Tuning a nanobody against zeta toxin

The target is zeta toxin from Eubacteriales, possibly a single domain of it: MEKAKGEGYFIKGVFVLTSNPEINVARIKSRVAGGGHDVEKNKIISRYWKSLNNINTLLNICDILHVYDNSGDKPVRIIRKHKDELSIFPNGLWDEQRIFHIMNGEIGQP

The starting nanobody, numbered straight along its chain: QVQLVETGGGLVQPGGSLRLSCAASGFPLNLSHSGWARQVPGKGLEWVSYISFAGSIKYQDSVKGRFTISRDNAKSTVYLQMNSLKPEDTAVYYCATRRPYINGVGQEFSWGQGTQVTVSS

The predicted pose of the binder on its target:
């Protein structure tokens, strides 16, 4: 995402998340087994929640924003902002209330 | 359940001012499209002003320059500042909000109970 809003540029964002920080933990541990860097579990979980808190900010600064869940085999869009149009796309992992929660910045860590 | 309660109506002389308030609950106002509509005696319901969730504002031509819509998301309140009031502005004023589209399906507006504004000598 580019910080070009103050210069009159049109800002488009794509944000990818998972439905559960444990998915992120499992994916990173799989990378470590393949020779990648290990990351402490608490950092993975903390970064997950911090990134979700940024969605409200992205809704404000982006002219176009797409938010996808990538918990399964394919990314699935759950939020779309197109200028003044705001849409959500609930599914089995992300019901209506859960999507509105992350959009409003009402996100907590366990 | 979205609930909307309007206040601030009353009797005012021509040229006067009133500020309407709409307290919203049950859904975040910062994710809502909001507006004011009015029922003028002998006429149908008409939109007066609109503010999108993103802050874009529109006014009916007859109120431009006299009315100002605003929103305070922290107080969950929508306002309509009405200046230079005319007898033609006499109406019941309703606050309305609408949620985001869900799977491409438009959502119905939620409406308040209305507040009477009377502009008379």
């Amino acid at each position: 995402m580019e910080k070009a809003k103050g210069e009159g540029y049109f800002i488009k964002g794509v944000f990818v998340l998972t439905s559960n920080p444990e998915i992120n933990v499992a994916r990173i541990k799989s990378r470590v087994a393949g020779g990648g860097h290990d990351v402490e579990k608490n950092k993975i979980i903390s970064r997950y929640w911090k990134s979700l808190n940024n969605i409200n900010t992205l809704l404000n600064i982006c002219d176009i924003l797409h938010v996808y869940d990538n918990s399964g085999d394919k990314p699935v869009r759950i939020i779309r902002k197109h200028k003044d149009e705001l849409s959500i796309f609930p599914n089995g992992l992300w019901d209506e209330q859960r999507i509105f929660h992350i959009m409003n910045g009402e996100i907590g860590q366990p | 359940q979205v609930q909307l309660v309007e206040t601030g109506g009353g009797l005012v002389q021509p040229g006067g001012s009133l500020r309407l308030s709409c307290a919203a609950s049950g859904f975040p106002l910062n994710l809502s499209h909001s507006g004011w509509a009015r029922q003028v005696p002998g006429k149908g319901l008409e939109w007066v002003s609109y503010i999108s969730f993103a802050g874009s504002i529109k006014y009916q031509d007859s109120v431009k320059g006299r009315f100002t819509i605003s929103r305070d998301n922290a107080k969950s309140t929508v306002y309509l500042q009405m200046n230079s009031l005319k007898p033609e502005d006499t109406a019941v004023y309703y606050c309305a909000t609408r949620r985001p589209y869900i799977n491409g399906v438009g959502q119905e507006f939620s409406w308040g109970q209305g507040t009477q504004v009377t502009v008379s000598s």

Every structure and binding outcome here is a computer prediction, not a measurement.

The first mutant puts aspartate in place of the binder's Ser52, isoleucine in place of Pro100 and phenylalanine in place of Tyr101. Together they are expected to weaken the complex greatly compared with the starting design, our incumbent, and no reliable pose emerges. Ser52 hydrogen bonds to the target's Asp84, so an acid there may be repelled, but the three swaps cannot be separated.

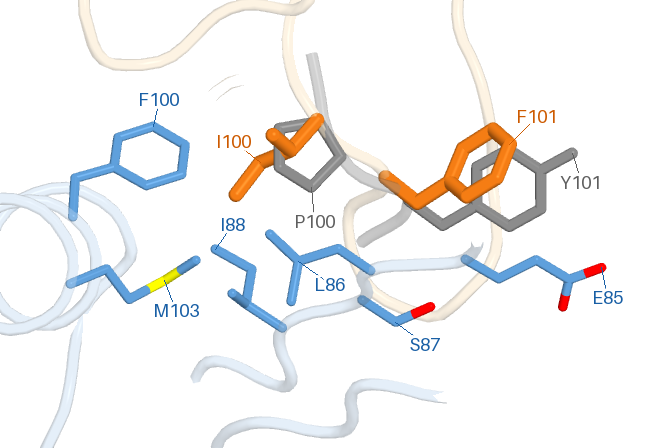
Isoleucine at 100 and phenylalanine at 101 near the target's Leu86, Ser87 and Phe100, with old side chains gray, new ones orange and target residues blue. Dashes in these pictures mark polar contacts in a single prediction; the text goes by what most predictions agree on, which may be fewer bonds.

With serine in place of Asn30, threonine in place of Ser56 and threonine in place of Tyr101, modelled binding moves neither up nor down appreciably, and the incumbent stays. Ser30 keeps the hydrogen bond to the target's Asn104, while Thr56 loses the one to Asp84. Thr101 preserves the backbone hydrogen bonds to the target's Leu86 and Ile88, which evidently need no aromatic ring, and adds a bond to Ser87.

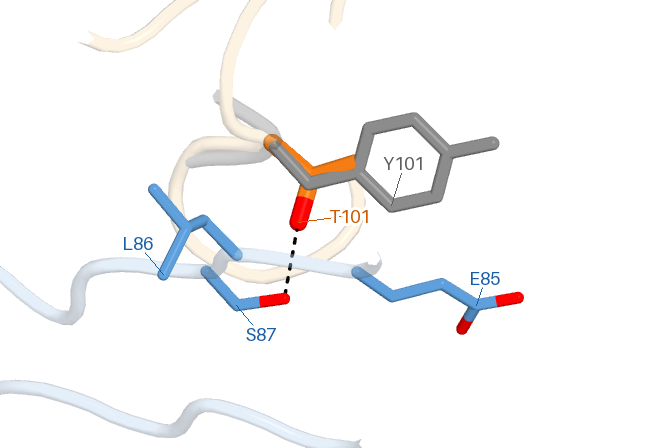
Threonine in place of Tyr101, beside the target's Glu85, Leu86 and Ser87.

Leucine in place of Phe53, in the CDR2 loop, yields a binder predicted to grip less firmly. The smaller side chain still meets the target's Lys81 and Leu86 but leaves Asp84. The binder's Ser56 and Asn30 lose hydrogen bonds too, suggesting that the ring helps seat this design.

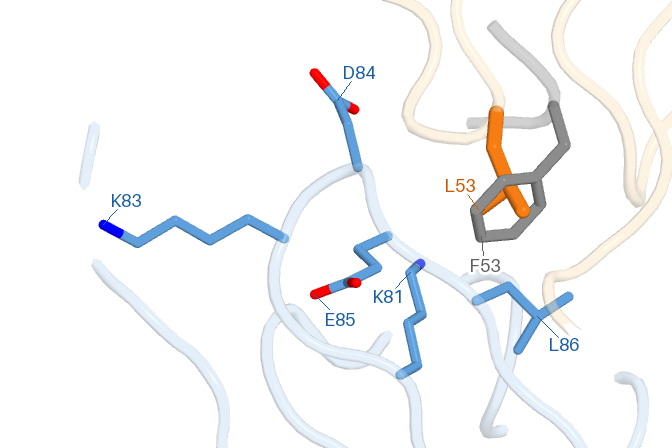
Leucine in place of Phe53, with the target's Lys81, Asp84 and Leu86.

With arginine in place of Ala54, the nanobody may well bind far less avidly, and the model cannot place it with confidence. Alanine rests against the target's Asp84. An opposite charge sounds attractive there, but the long side chain probably lacks room.

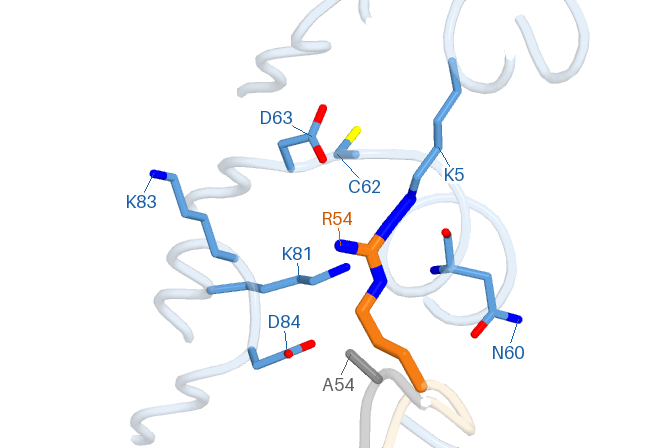
Arginine in place of Ala54, near the target's Lys81, Lys83 and Asp84.

Glycine in place of Arg99, in CDR3, is expected to strengthen the complex, and this mutant becomes the incumbent. The salt bridge to the target's Glu96 disappears, as does Asn30's hydrogen bond, and glycine makes no lasting contact. The contacts don't explain the gain; perhaps the loop settles more easily.

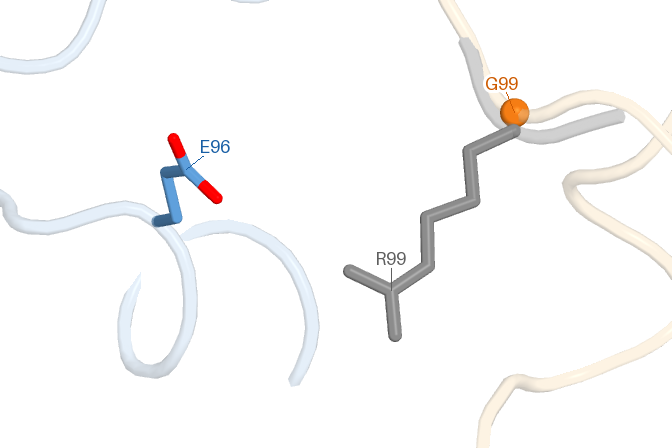
Glycine in place of Arg99, with the target's Glu96.

After histidine in place of Phe53, arginine in place of Pro100 and threonine in place of Ile102, predicted binding drops sharply, leaving no trustworthy pose. Pro100 had nestled against the target's Leu86 and Phe100, Ile102 against Ile88, Pro90 and Glu96, and Phe53 against Leu86 and its neighbors. All three become more polar, which plausibly spoils the hydrophobic fit.

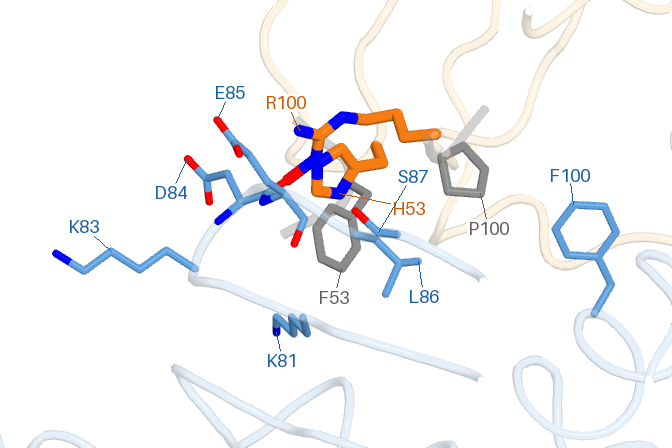
Histidine at 53 and arginine at 100, with the target's Asp84, Leu86 and Phe100.

Glycine in place of Asn30, arginine in place of Gly99 and glycine in place of Pro100 yield a binder predicted to hold far less firmly, with its placement uncertain. Asn30 only grazed the target, and the starting design docked with Arg99. Suspicion therefore falls on trading proline's rigid ring for flexible glycine.

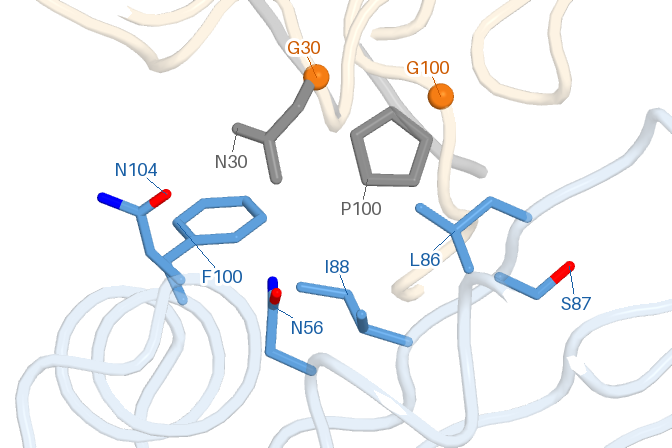
Glycines at 30 and 100, laid onto the earlier design's pose near the target's Asn56, Leu86 and Phe100.

With glutamine in place of the binder's Gly104, binding may well be far weaker, and the model finds no convincing arrangement. This glycine has no steady contact with the target. It follows Asn103, whose backbone pairs with the target's Ile88, and may permit a bend that glutamine resists.

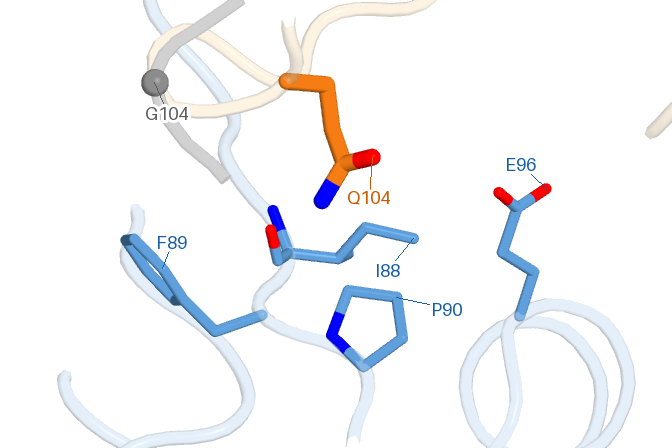
Glutamine in place of Gly104, laid onto the earlier design's pose near the target's Ile88, Phe89 and Pro90.

Leucine in place of Tyr101 is expected to leave the complex about as stable, so it is not kept. Leucine lies against the target's Glu85 and Ser87 and retains the backbone bonds to Leu86 and Ile88. Again the main chain seems to do the essential work.

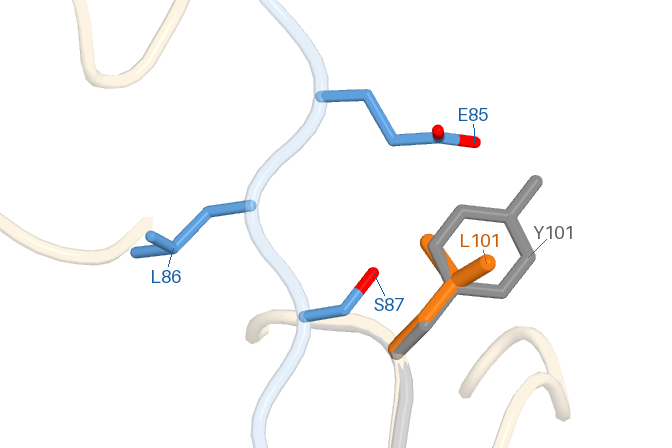
Leucine in place of Tyr101, along the target's Glu85, Leu86 and Ser87.

Arginine in place of Ala54 returns, now alongside Gly99, and computed binding falls steeply. This time there is a pose to inspect: the alanine's contact with the target's Asp84 is gone, and arginine sits near the positive Lys81. Repulsion may compound the problem of bulk.

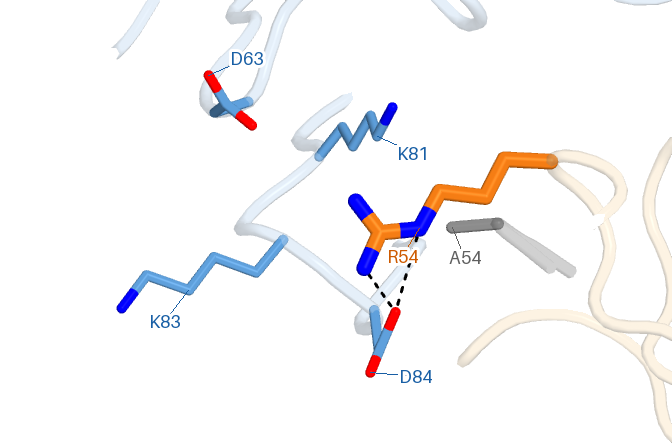
Arginine in place of Ala54, with the target's Lys81 and Asp84.

Serine in place of Asn30, leucine in place of Phe53 and lysine in place of Tyr101 yield a binder predicted to grip more firmly, and all three pass into the new incumbent. Lys101 keeps the backbone pairing and adds a salt bridge to the target's Glu85. Ser30 hydrogen bonds to Asn60, while Leu53 touches Leu86 and bonds through its backbone to Asp84.

Elsewhere, the binder's Phe27 reaches the target's Met103, Leu31 reaches Leu59 and His33 bonds to Asp84's backbone, though Ser56 lets go of Asp84. No single swap can claim the credit. Leu53 hurt on its own earlier, so context seems to matter.

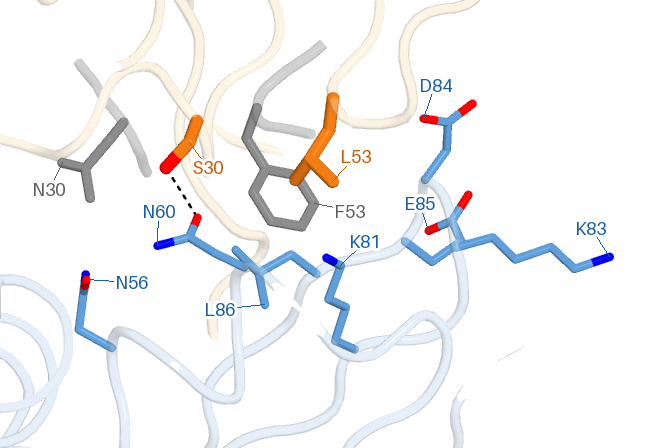
Serine at 30 and leucine at 53, with the target's Asn60, Asp84 and Leu86.

With methionine in place of Pro28, threonine in place of Leu31 and leucine in place of Pro100, the nanobody may well bind much less avidly, and no dependable pose results. Pro28 had touched the target's Asn104, and Leu31 had lain against Leu59, Leu86 and Met103. Threonine would cover that greasy patch poorly, and losing two prolines could loosen the loops.

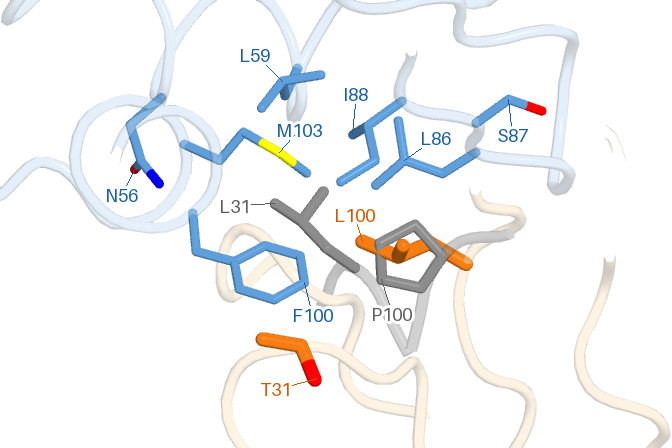
Threonine at 31 and leucine at 100, near the target's Leu59, Leu86, Phe100 and Met103.

Asparagine in place of Gly26, asparagine in place of Ser52 and histidine in place of Ile102 are expected to weaken the complex severely. Asn26 stays peripheral, and Asn52 loses the hydrogen bond to the target's Asp84. His102 gains one to Glu96 but leaves Pro90, while the binder's Ser30 and Leu53 lose theirs. The new bond apparently cannot offset these losses.

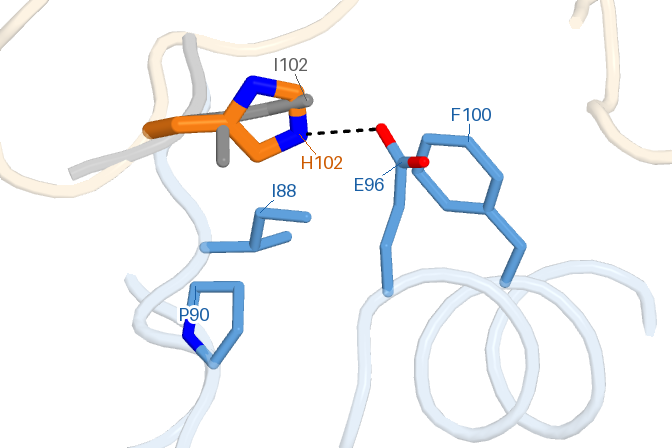
Histidine in place of Ile102, with the target's Ile88, Pro90 and Glu96.

After threonine in place of Pro28, methionine in place of Pro100 and phenylalanine in place of the binder's Asn103, modelled binding moves far downward and the pose is unresolved. Phenylalanine could in principle keep Asn103's backbone pairing with the target's Ile88. Losing Pro100 is a recurring suspect, though it is not isolated here.

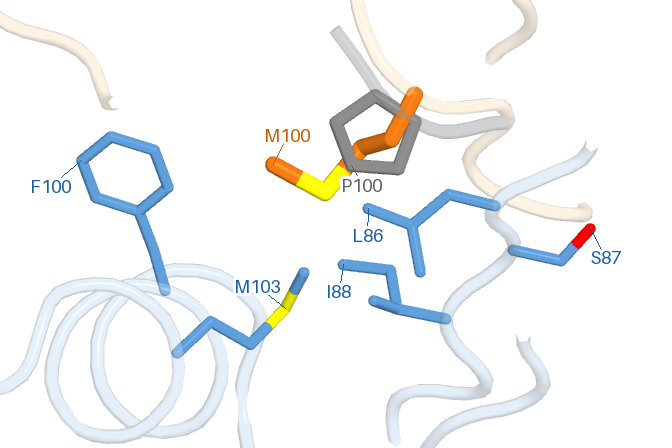
Methionine in place of Pro100, with the target's Leu86, Ile88 and Phe100.

Proline in place of Ser30 yields a binder with a far looser predicted grip. The hydrogen bond to the target's Asn60 vanishes, proline only brushes Asn104, and neighboring Leu31 slips off Leu86. An earlier incumbent managed without that bond, so proline's constraint on the CDR1 backbone is probably part of the cost.

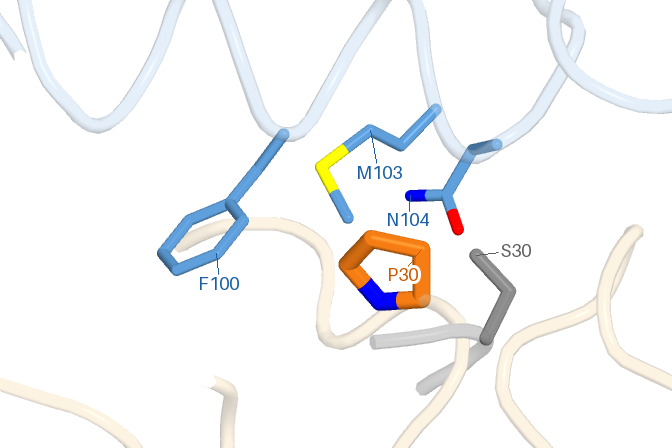
Proline in place of Ser30 near the target's Met103 and Asn104, with the old binder laid onto the new pose.

With serine in place of Gly26, phenylalanine in place of Leu53 and aspartate in place of Ala54, binding may well be much weaker. Ser26 makes no lasting contact, and Phe53 regains its old ones. The binder's positions 52, 53 and 54 all lose hydrogen bonds to the target's Asp84. Since phenylalanine served earlier incumbents, the larger, like-charged Asp54 is the likelier cause.

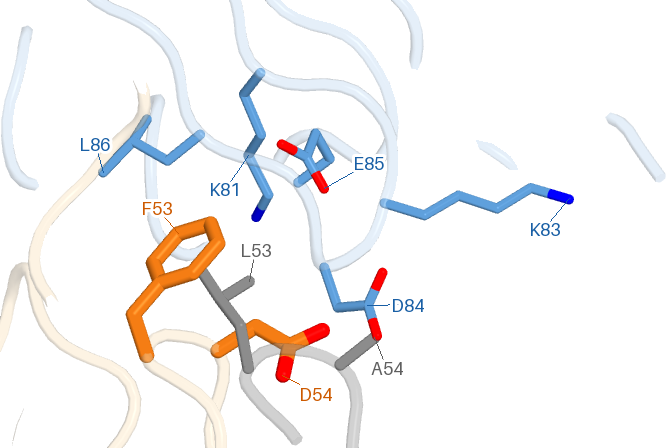
Phenylalanine at 53 and aspartate at 54, with the target's Lys81, Asp84 and Leu86.

Leucine in place of Pro100, on its own, is expected to weaken the complex greatly. Leucine still touches the target's Leu86, Ile88 and Phe100, and trades Ser87 for Met103, but the binder's Leu53 and Ala54 lose contacts with Asp84. Being hydrophobic is apparently not enough: proline's compact ring may set the fit of the whole interface.

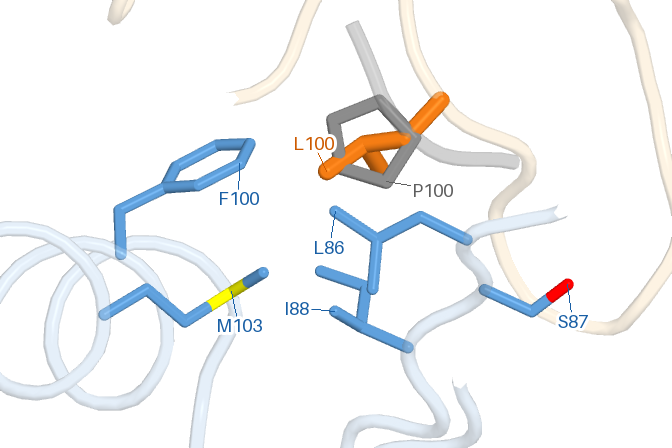
Leucine in place of Pro100, among the target's Leu86, Ile88, Phe100 and Met103.

After leucine in place of Ala54, predicted binding moves sharply downward. Leucine keeps the contacts with the target's Asp84 and adds Lys83, but the binder's His33 leaves Asp84 and Ser30 loses its bond to Asn60. Positive, negative and neutral replacements have now all fared badly here, which points to size.

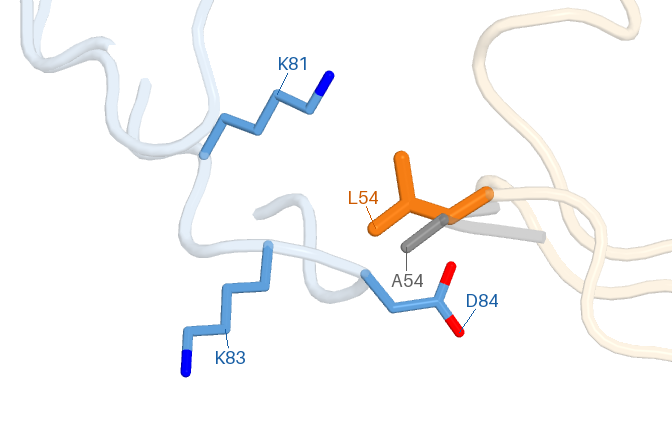
Leucine in place of Ala54, with the target's Lys83 and Asp84.

Serine in place of Gly55 yields a binder predicted to grip about as firmly, and the incumbent stays. Glycine only skims the target's Asp84 and serine makes no steady contact, so little seems to be at stake.

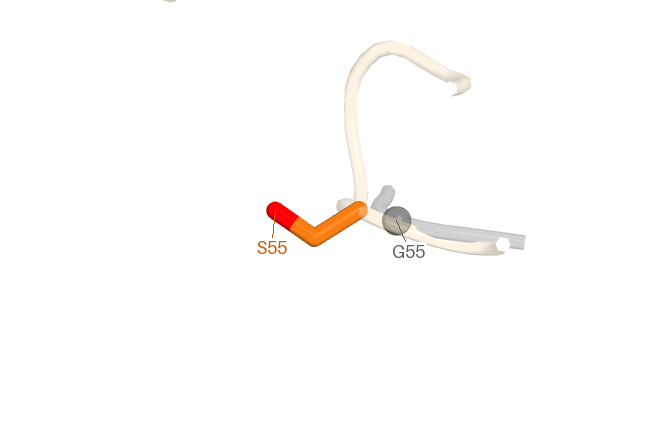
Serine in place of Gly55, with no target residue close enough to draw.

The best design overall carries Ser30, Leu53, Gly99 and Lys101. It is predicted to bind far better than the start, with moderate confidence in its interface.

Its sequence is: QVQLVETGGGLVQPGGSLRLSCAASGFPLSLSHSGWARQVPGKGLEWVSYISLAGSIKYQDSVKGRFTISRDNAKSTVYLQMNSLKPEDTAVYYCATRGPKINGVGQEFSWGQGTQVTVSS

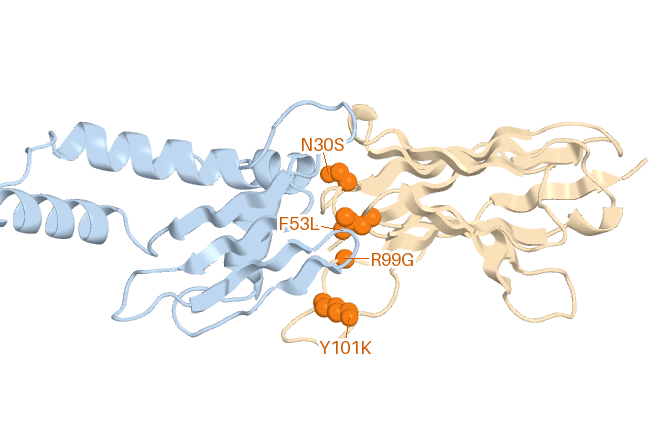
The final complex, with the target pale blue, the binder pale orange and side chains that differ from the start as orange spheres.

The predictions favor a binder that pairs its CDR3 backbone, at 101 and 103, with the target's strand at Leu86 and Ile88. They favor proline at 100 against the target's Leu86 and Phe100, isoleucine at 102 against Ile88 and Pro90, and glycine at 99 and 104. Position 101 is permissive, with lysine offering a salt bridge to Glu85.

Around the target's Asp84, the favored design uses His33, Ser52 and a small Ala54, with a hydrophobic residue at 53 against Leu86. On the target's helices, it sets Phe27 and Leu31 against the patch formed by Leu59, Phe100 and Met103, with Ser30 bonding to Asn60. The predictions argue against enlarging 54, putting proline at 30 or replacing Pro100 or Gly104, and probably against acids beside Asp84 or polar residues on the hydrophobic patches.